# A nanobody interface on ribosomal protein S15

Target, 30S ribosomal protein S15 from Acidobacteriota: MAIKRDSLSRKLQSKADKMTEIEEQIEKLDDDVRRLKIEFDIYFNGGTKAPPHQSRASLEARIKRLNGNRDLSYARRYRLNSLISKYTAYRELWRRRLKAQGDDFI

Starting nanobody, numbered sequentially along its chain: QVQLQESGGGLVEAGGSLRLSCLGSGLISSLYYMGWFRQAPGKEREFVASIIGPDGRLNYADSVKGRFTISRDNAKNTVYLQMSSLKPEDTAVYYCAGAYEDGKWVWGQGTQVTVSS

Here is the predicted structure of the unmutated complex.
Amino acid sequence: MAIKRDSLSRKLQSKADKMTEIEEQIEKLDDDVRRLKIEFDIYFNGGTKAPPHQSRASLEARIKRLNGNRDLSYARRYRLNSLISKYTAYRELWRRRLKAQGDDFI
Amino acid sequence: QVQLQESGGGLVEAGGSLRLSCLGSGLISSLYYMGWFRQAPGKEREFVASIIGPDGRLNYADSVKGRFTISRDNAKNTVYLQMSSLKPEDTAVYYCAGAYEDGKWVWGQGTQVTVSS
Repeated sequence: MAIKRDSLSRKLQSKADKMTEIEEQIEKLDDDVRRLKIEFDIYFNGGTKAPPHQSRASLEARIKRLNGNRDLSYARRYRLNSLISKYTAYRELWRRRLKAQGDDFI
Repeated sequence: QVQLQESGGGLVEAGGSLRLSCLGSGLISSLYYMGWFRQAPGKEREFVASIIGPDGRLNYADSVKGRFTISRDNAKNTVYLQMSSLKPEDTAVYYCAGAYEDGKWVWGQGTQVTVSS
């Protein structure tokens, strides 16, 4: 039973570490959505030469990966869905504004 | 809120060099974006160079690339624009600008750069 209890302790610690990593990724996603919006606003105000498409693509890849995780708690799923909704609204505004300039993005 | 003050403008001969400074009255490290813009008489204000984000990504207008260098010294609370191989077309009022993460902008008053032929 001692080996079984040690194995369970390691499994609980590993699961806690994984949940901490997921929480950190969602928090980082929230920060990155805010920062990407700022960078698009800066671009539209003439502050940079090109839109931040590399940062946008990287952010979208992280969103897709997190959205496919079926092990999220109910609270984390709810928060992630709220972030995705906010991001999707920003992305649509950026897409329309870029298209008006004669630009496109994927 | 940070206030920005440019200095280092003046008269310089074509082919010469000049360094502009942008001093903050508060921590410039609190700004997500720092940039230089210029406006020649009768023309629209145009982008020159910028530093953006925590990784300090640099951007330059095509007209100044290879001749101008933007840099930031947080210890001196100053952003620089090192200008070399100056041309009469570089004659303008140069403005320093910054932006916070919340989208608020701050602008300096400008410094005149005149490049004689």

The site comprises a helical face of the target (Arg34, Arg35, Ile38, Glu39, Ile42, Asn45) and the adjoining loop, Gly46 to Lys49. Binder Tyr32, Ile52, Arg57, Glu101 and Trp105 meet the helix, Phe37, Phe47 and Asp62 meet the loop, and Tyr33 spans both. All structures and binding effects described here are calculated, not measured. Each mutant is compared with the reference, the best design so far, and its edits are discarded unless stated otherwise.

## Around target Glu39

With Y32S+R57S, predicted affinity falls steeply, and the complex cannot be modelled reliably. Binder Tyr32 lies against target Arg35, Ile38 and Glu39 and hydrogen-bonds to Glu39, which also forms a salt bridge with binder Arg57. Serines are probably too short to replace either.

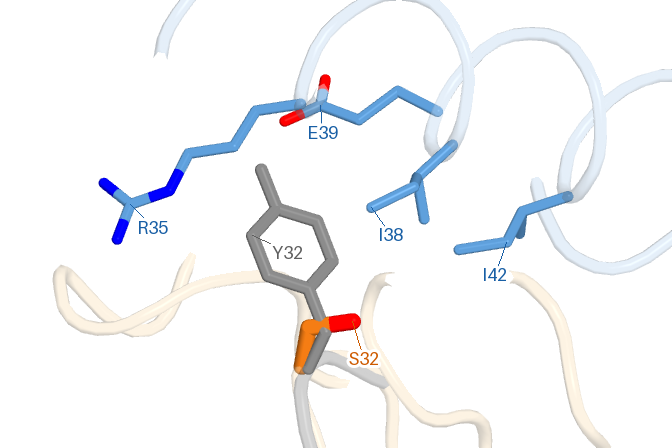
Y32S overlaid on the reference pose near target Arg35, Ile38, Glu39 and Ile42, with the old side chain gray, the new orange and the target blue. The close-ups each come from a single predicted structure, whose polar contacts are dashed; a bond that most other predictions lack is treated as absent in the text.

I52F+R57H+Y100I also makes predicted binding much weaker, with no dependable pose. Histidine is shorter than arginine and mostly neutral, so the Glu39 salt bridge probably suffers. Phenylalanine also changes the shape presented to target Glu39 and Ile42, while binder position 100 only grazes Ile38.

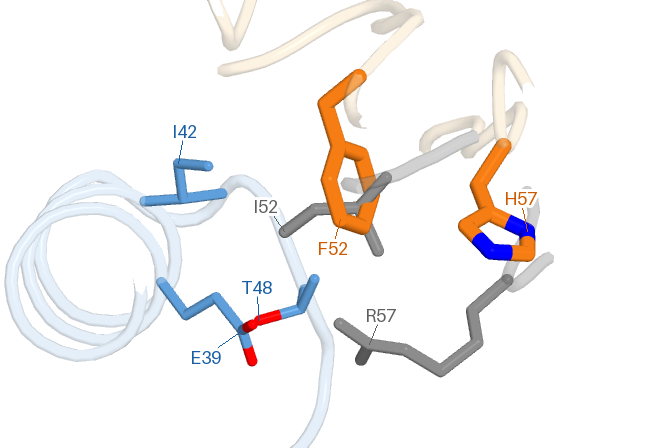
I52F and R57H beside target Glu39, Ile42 and Thr48.

For I52L+P54K, predicted binding is essentially unchanged. Leucine keeps target Glu39 but loses Ile42, lysine finds no lasting partner where proline brushed Arg35, and binder Glu101 leaves Ile38. These contacts appear dispensable here.

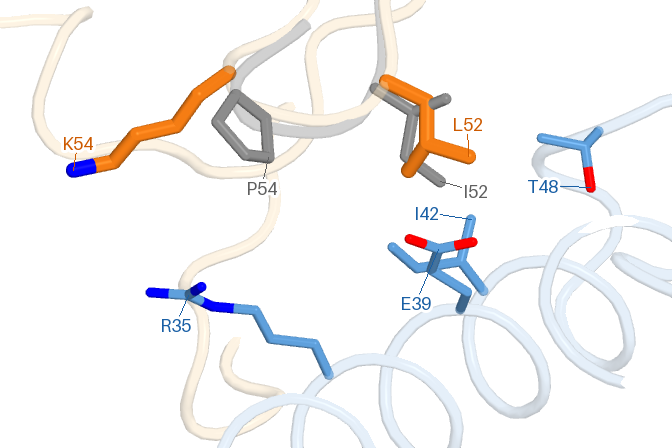
I52L and P54K near target Arg35, Glu39, Ile42 and Thr48.

## CDR2 and the target loop

N59Y is predicted to diminish binding. Binder Asn59 only skims target Thr48, and the mutant's placement is uncertain, so the contacts do not explain the loss.

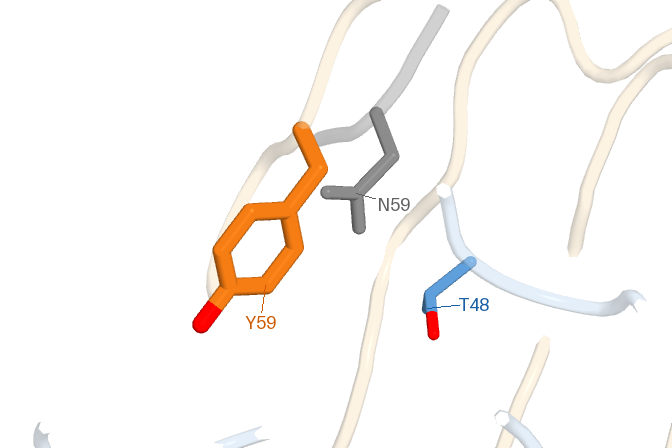
N59Y beside target Thr48.

Predicted affinity falls sharply with S50D. Binder Ser50 lightly touches target Gly47 and Thr48. Aspartate brings a charge to that spot, but without a trustworthy model the cause remains open.

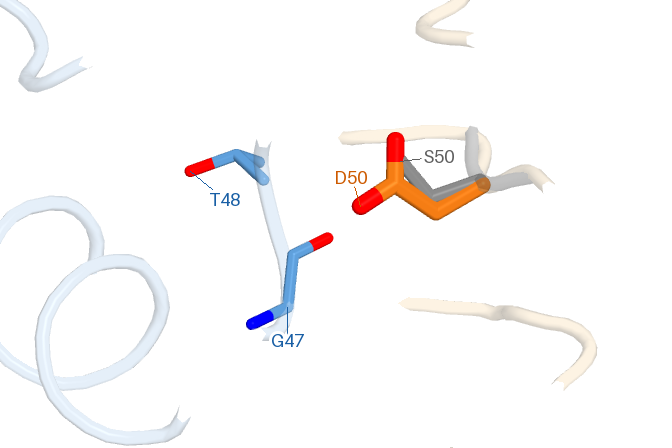
S50D overlaid on the reference pose at target Gly47 and Thr48.

Under I52N+N59T+W105L, predicted binding is reduced, and the pose is unresolved. Binder Ile52 and Trp105 both rest on target Ile42, so a polar asparagine and a smaller leucine may leave it poorly covered. The role of threonine, near target Thr48, cannot be separated.

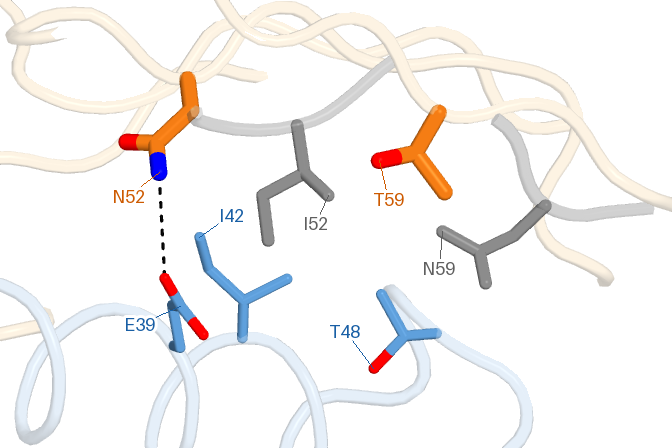
I52N and N59T near target Glu39, Ile42 and Thr48.

S50L gives far weaker predicted binding and no credible complex. Leucine cannot hydrogen-bond through its side chain and may fit awkwardly beside target Gly47 and Thr48, though serine's faint contacts offer little evidence.

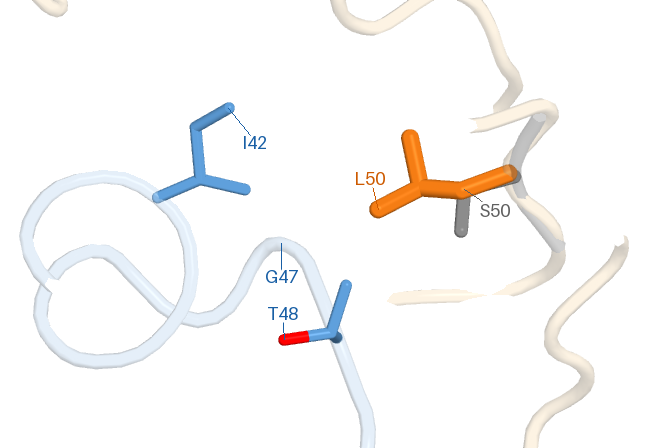
S50L overlaid on the reference pose near target Ile42, Gly47 and Thr48.

## The hydrophobic and charged parts of the helix

Predicted affinity rises with A99V, which becomes the reference. In CDR3, alanine makes no persistent contact, whereas valine reaches target Ile42. The added hydrophobic packing apparently outweighs the withdrawal of binder Tyr32 and Glu101 from Ile38.

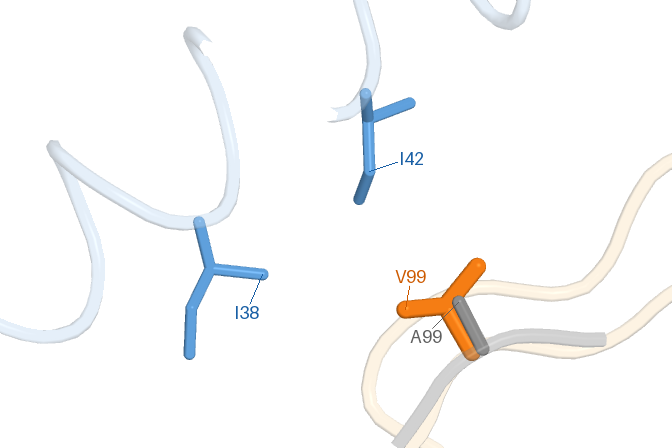
A99V beside target Ile38 and Ile42.

Y32F+R57A leaves predicted binding weaker. Phenylalanine extends its packing to target Ile38 and Ile42, and binder Phe37 gains Gly46, but both the hydrogen bond and the salt bridge to Glu39 disappear. Extra packing seems a poor exchange for this carboxylate's polar partners.

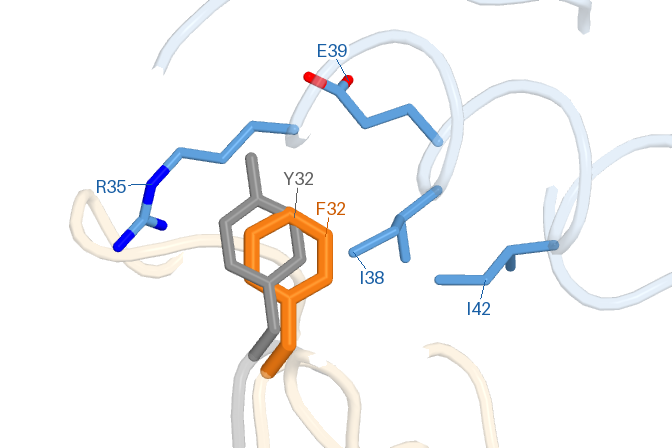
Y32F among target Arg35, Ile38, Glu39 and Ile42.

N59R+E101R is predicted to diminish binding greatly, and no reliable pose emerges. Binder Glu101 pairs with target Arg34 and Arg35, which would likely repel an arginine. Arg59 also replaces an asparagine that now rests on target Thr48.

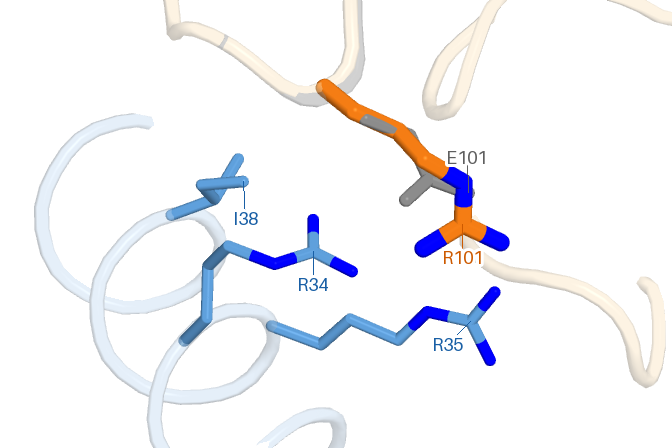
E101R overlaid on the reference pose near target Arg34, Arg35 and Ile38.

## CDR3 and the helix-loop junction

With S50D+Y100D, predicted binding is improved, and both edits enter the reference. Binder Asp50 packs against target Thr48 and hydrogen-bonds to its backbone, while Asp100, like the tyrosine, just brushes Ile38. Binder Trp105 gains a hydrogen bond to target Asp41, Tyr32 regains Ile38, and Tyr33 loses Gly47. Since S50D alone was strongly unfavorable, its effect seems to depend on Val99, Asp100 or both.

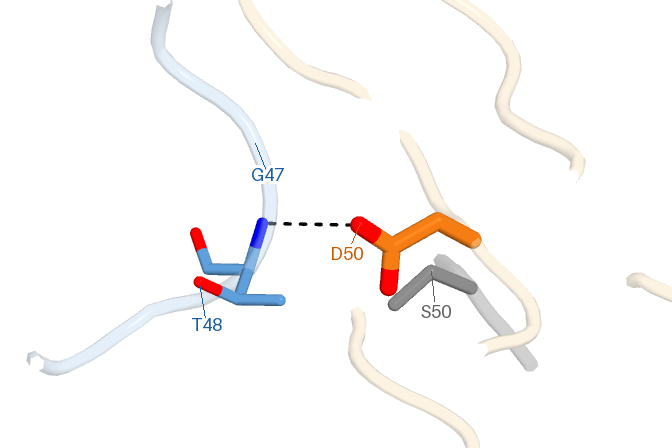
S50D beside target Gly47 and Thr48.

K104E leaves predicted affinity about level. Neither lysine nor glutamate engages the target steadily, which may be why the charge reversal is tolerated. Binder Ile52 slips off target Ile42 at no evident cost.

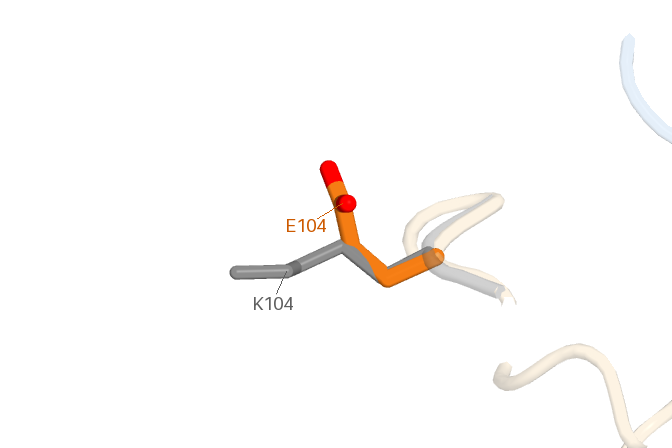
K104E, with no target residue close enough to draw.

Predicted binding is drastically reduced by Y32N+Y33L+D100P, which has no well-defined pose. The binder loses the CDR1 rings covering target Arg35, Ile38, Glu39 and Ile42, and probably its hydrogen bond from position 32 to Glu39. Proline may also distort CDR3.

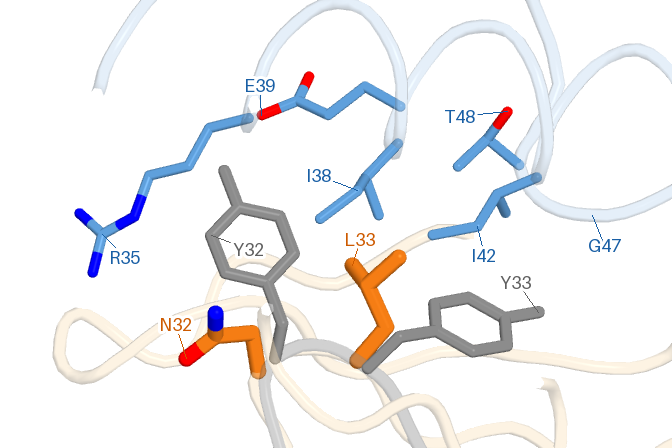
Y32N and Y33L overlaid on the reference pose along target Arg35, Ile38, Glu39, Ile42, Gly47 and Thr48.

For Y32E+E101Y, predicted affinity falls a long way, and the arrangement is uncertain. Binder Glu32 would face the like charge of target Glu39, while neutral Tyr101 cannot keep the salt bridges to Arg34 and Arg35. Either could account for the loss.

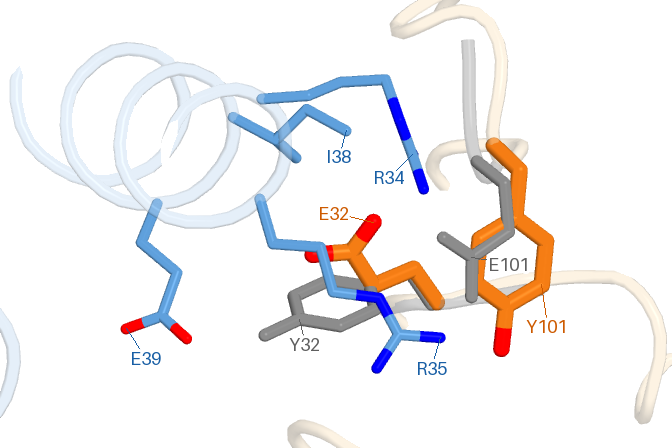
Y32E and E101Y overlaid on the reference pose near target Arg34, Arg35, Ile38 and Glu39.

D50S+E101D yields weaker predicted binding. Binder Asp101 retains the salt bridges and a backbone hydrogen bond to target Arg34. Ser50 gives up the hydrogen bond to target Thr48, and binder Trp105 loses Asp41, although Tyr33 recovers Gly47. This points toward position 50, but the shorter acid at 101 may contribute.

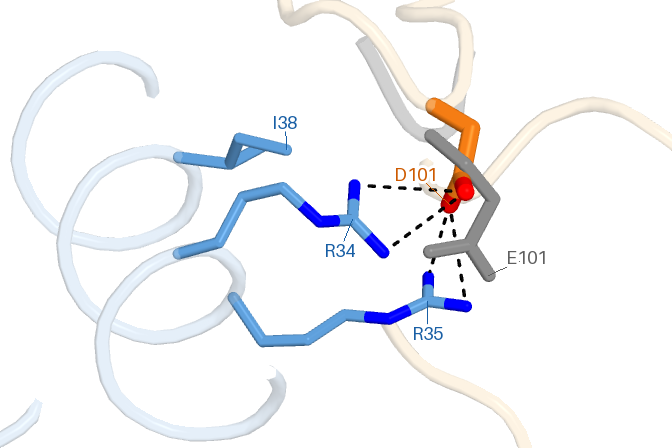
E101D beside target Arg34, Arg35 and Ile38.

With D102G+G103L, predicted binding is much weaker, and the binder cannot be placed with confidence. Both original residues only graze target Ile38, and Gly103 also grazes Asp41. Leucine may crowd the helix or disrupt a turn that needs glycine.

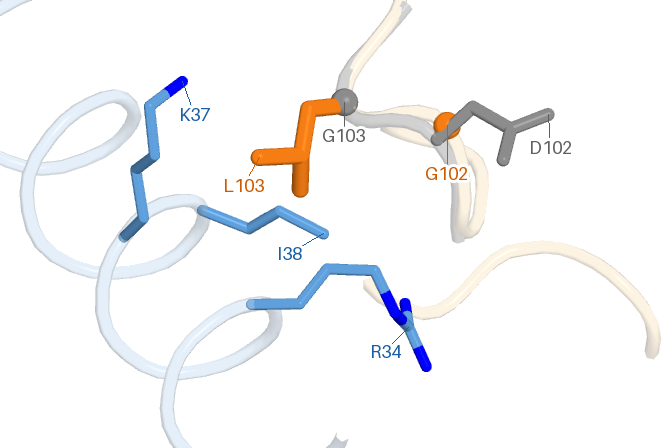
G103L and D102G overlaid on the reference pose near target Arg34, Lys37 and Ile38.

D50Y+D102A+K104E is predicted to boost binding and becomes the reference. Binder Tyr50 lies against target Gly47 and Thr48 and hydrogen-bonds to the Lys49 backbone. Binder Tyr33 recovers Gly47 and Tyr60 gains a backbone hydrogen bond to Lys49, while Tyr32 and Ile52 lose some helix packing. Ala102 remains peripheral and K104E alone made little difference, so a closer grip on the loop is a plausible cause, though D50Y is not isolated.

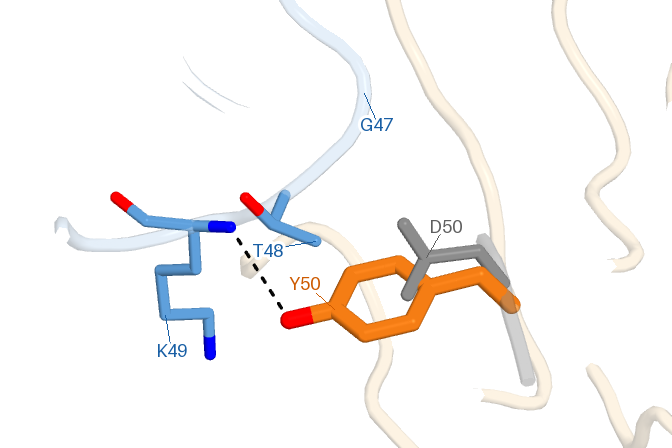
D50Y against target Gly47, Thr48 and Lys49.

## What the target asks of a binder

The best design carries S50Y+A99V+Y100D+D102A+K104E. Its interface is modelled with confidence, and its predicted binding is far stronger than at the start.

Final sequence: QVQLQESGGGLVEAGGSLRLSCLGSGLISSLYYMGWFRQAPGKEREFVAYIIGPDGRLNYADSVKGRFTISRDNAKNTVYLQMSSLKPEDTAVYYCAGVDEAGEWVWGQGTQVTVSS

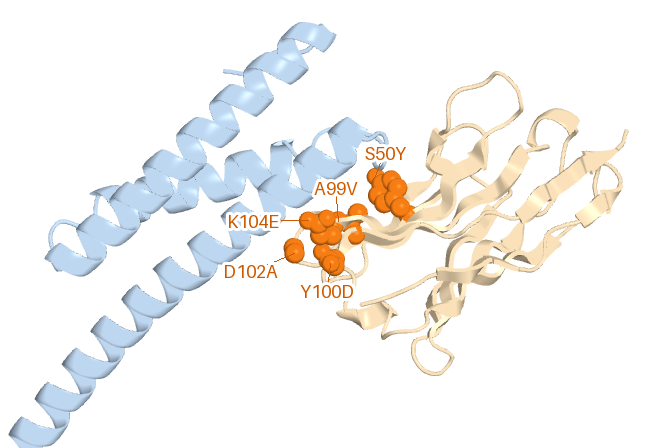
The final complex, target pale blue and binder pale orange, with side chains that differ from the start as orange spheres.

On the helix, the predictions favor an acid at binder position 101 for target Arg34 and Arg35, and the donors Tyr32 and Arg57 for target Glu39. Every mutant that removes these features loses predicted affinity, although each carries several edits. Target Ile42 suits hydrophobic cover from binder Tyr33, Val99 and Trp105, with valine the only gain traced to a single edit.

At the loop, the predictions favor binder aromatics at 33, 37 and 47, a side chain at 50 able to hydrogen-bond to the target backbone, and Asn59 and Asp62 facing target Lys49. Tyrosine at 50 appears in the best design, while aspartate depends on context. Position 104 tolerates either charge.

The predictions argue against leucine at 50 and tyrosine at 59, each tested alone. Combined edits also caution against bulk at 103, positive charge facing the target's arginines, and negative charge facing its Glu39.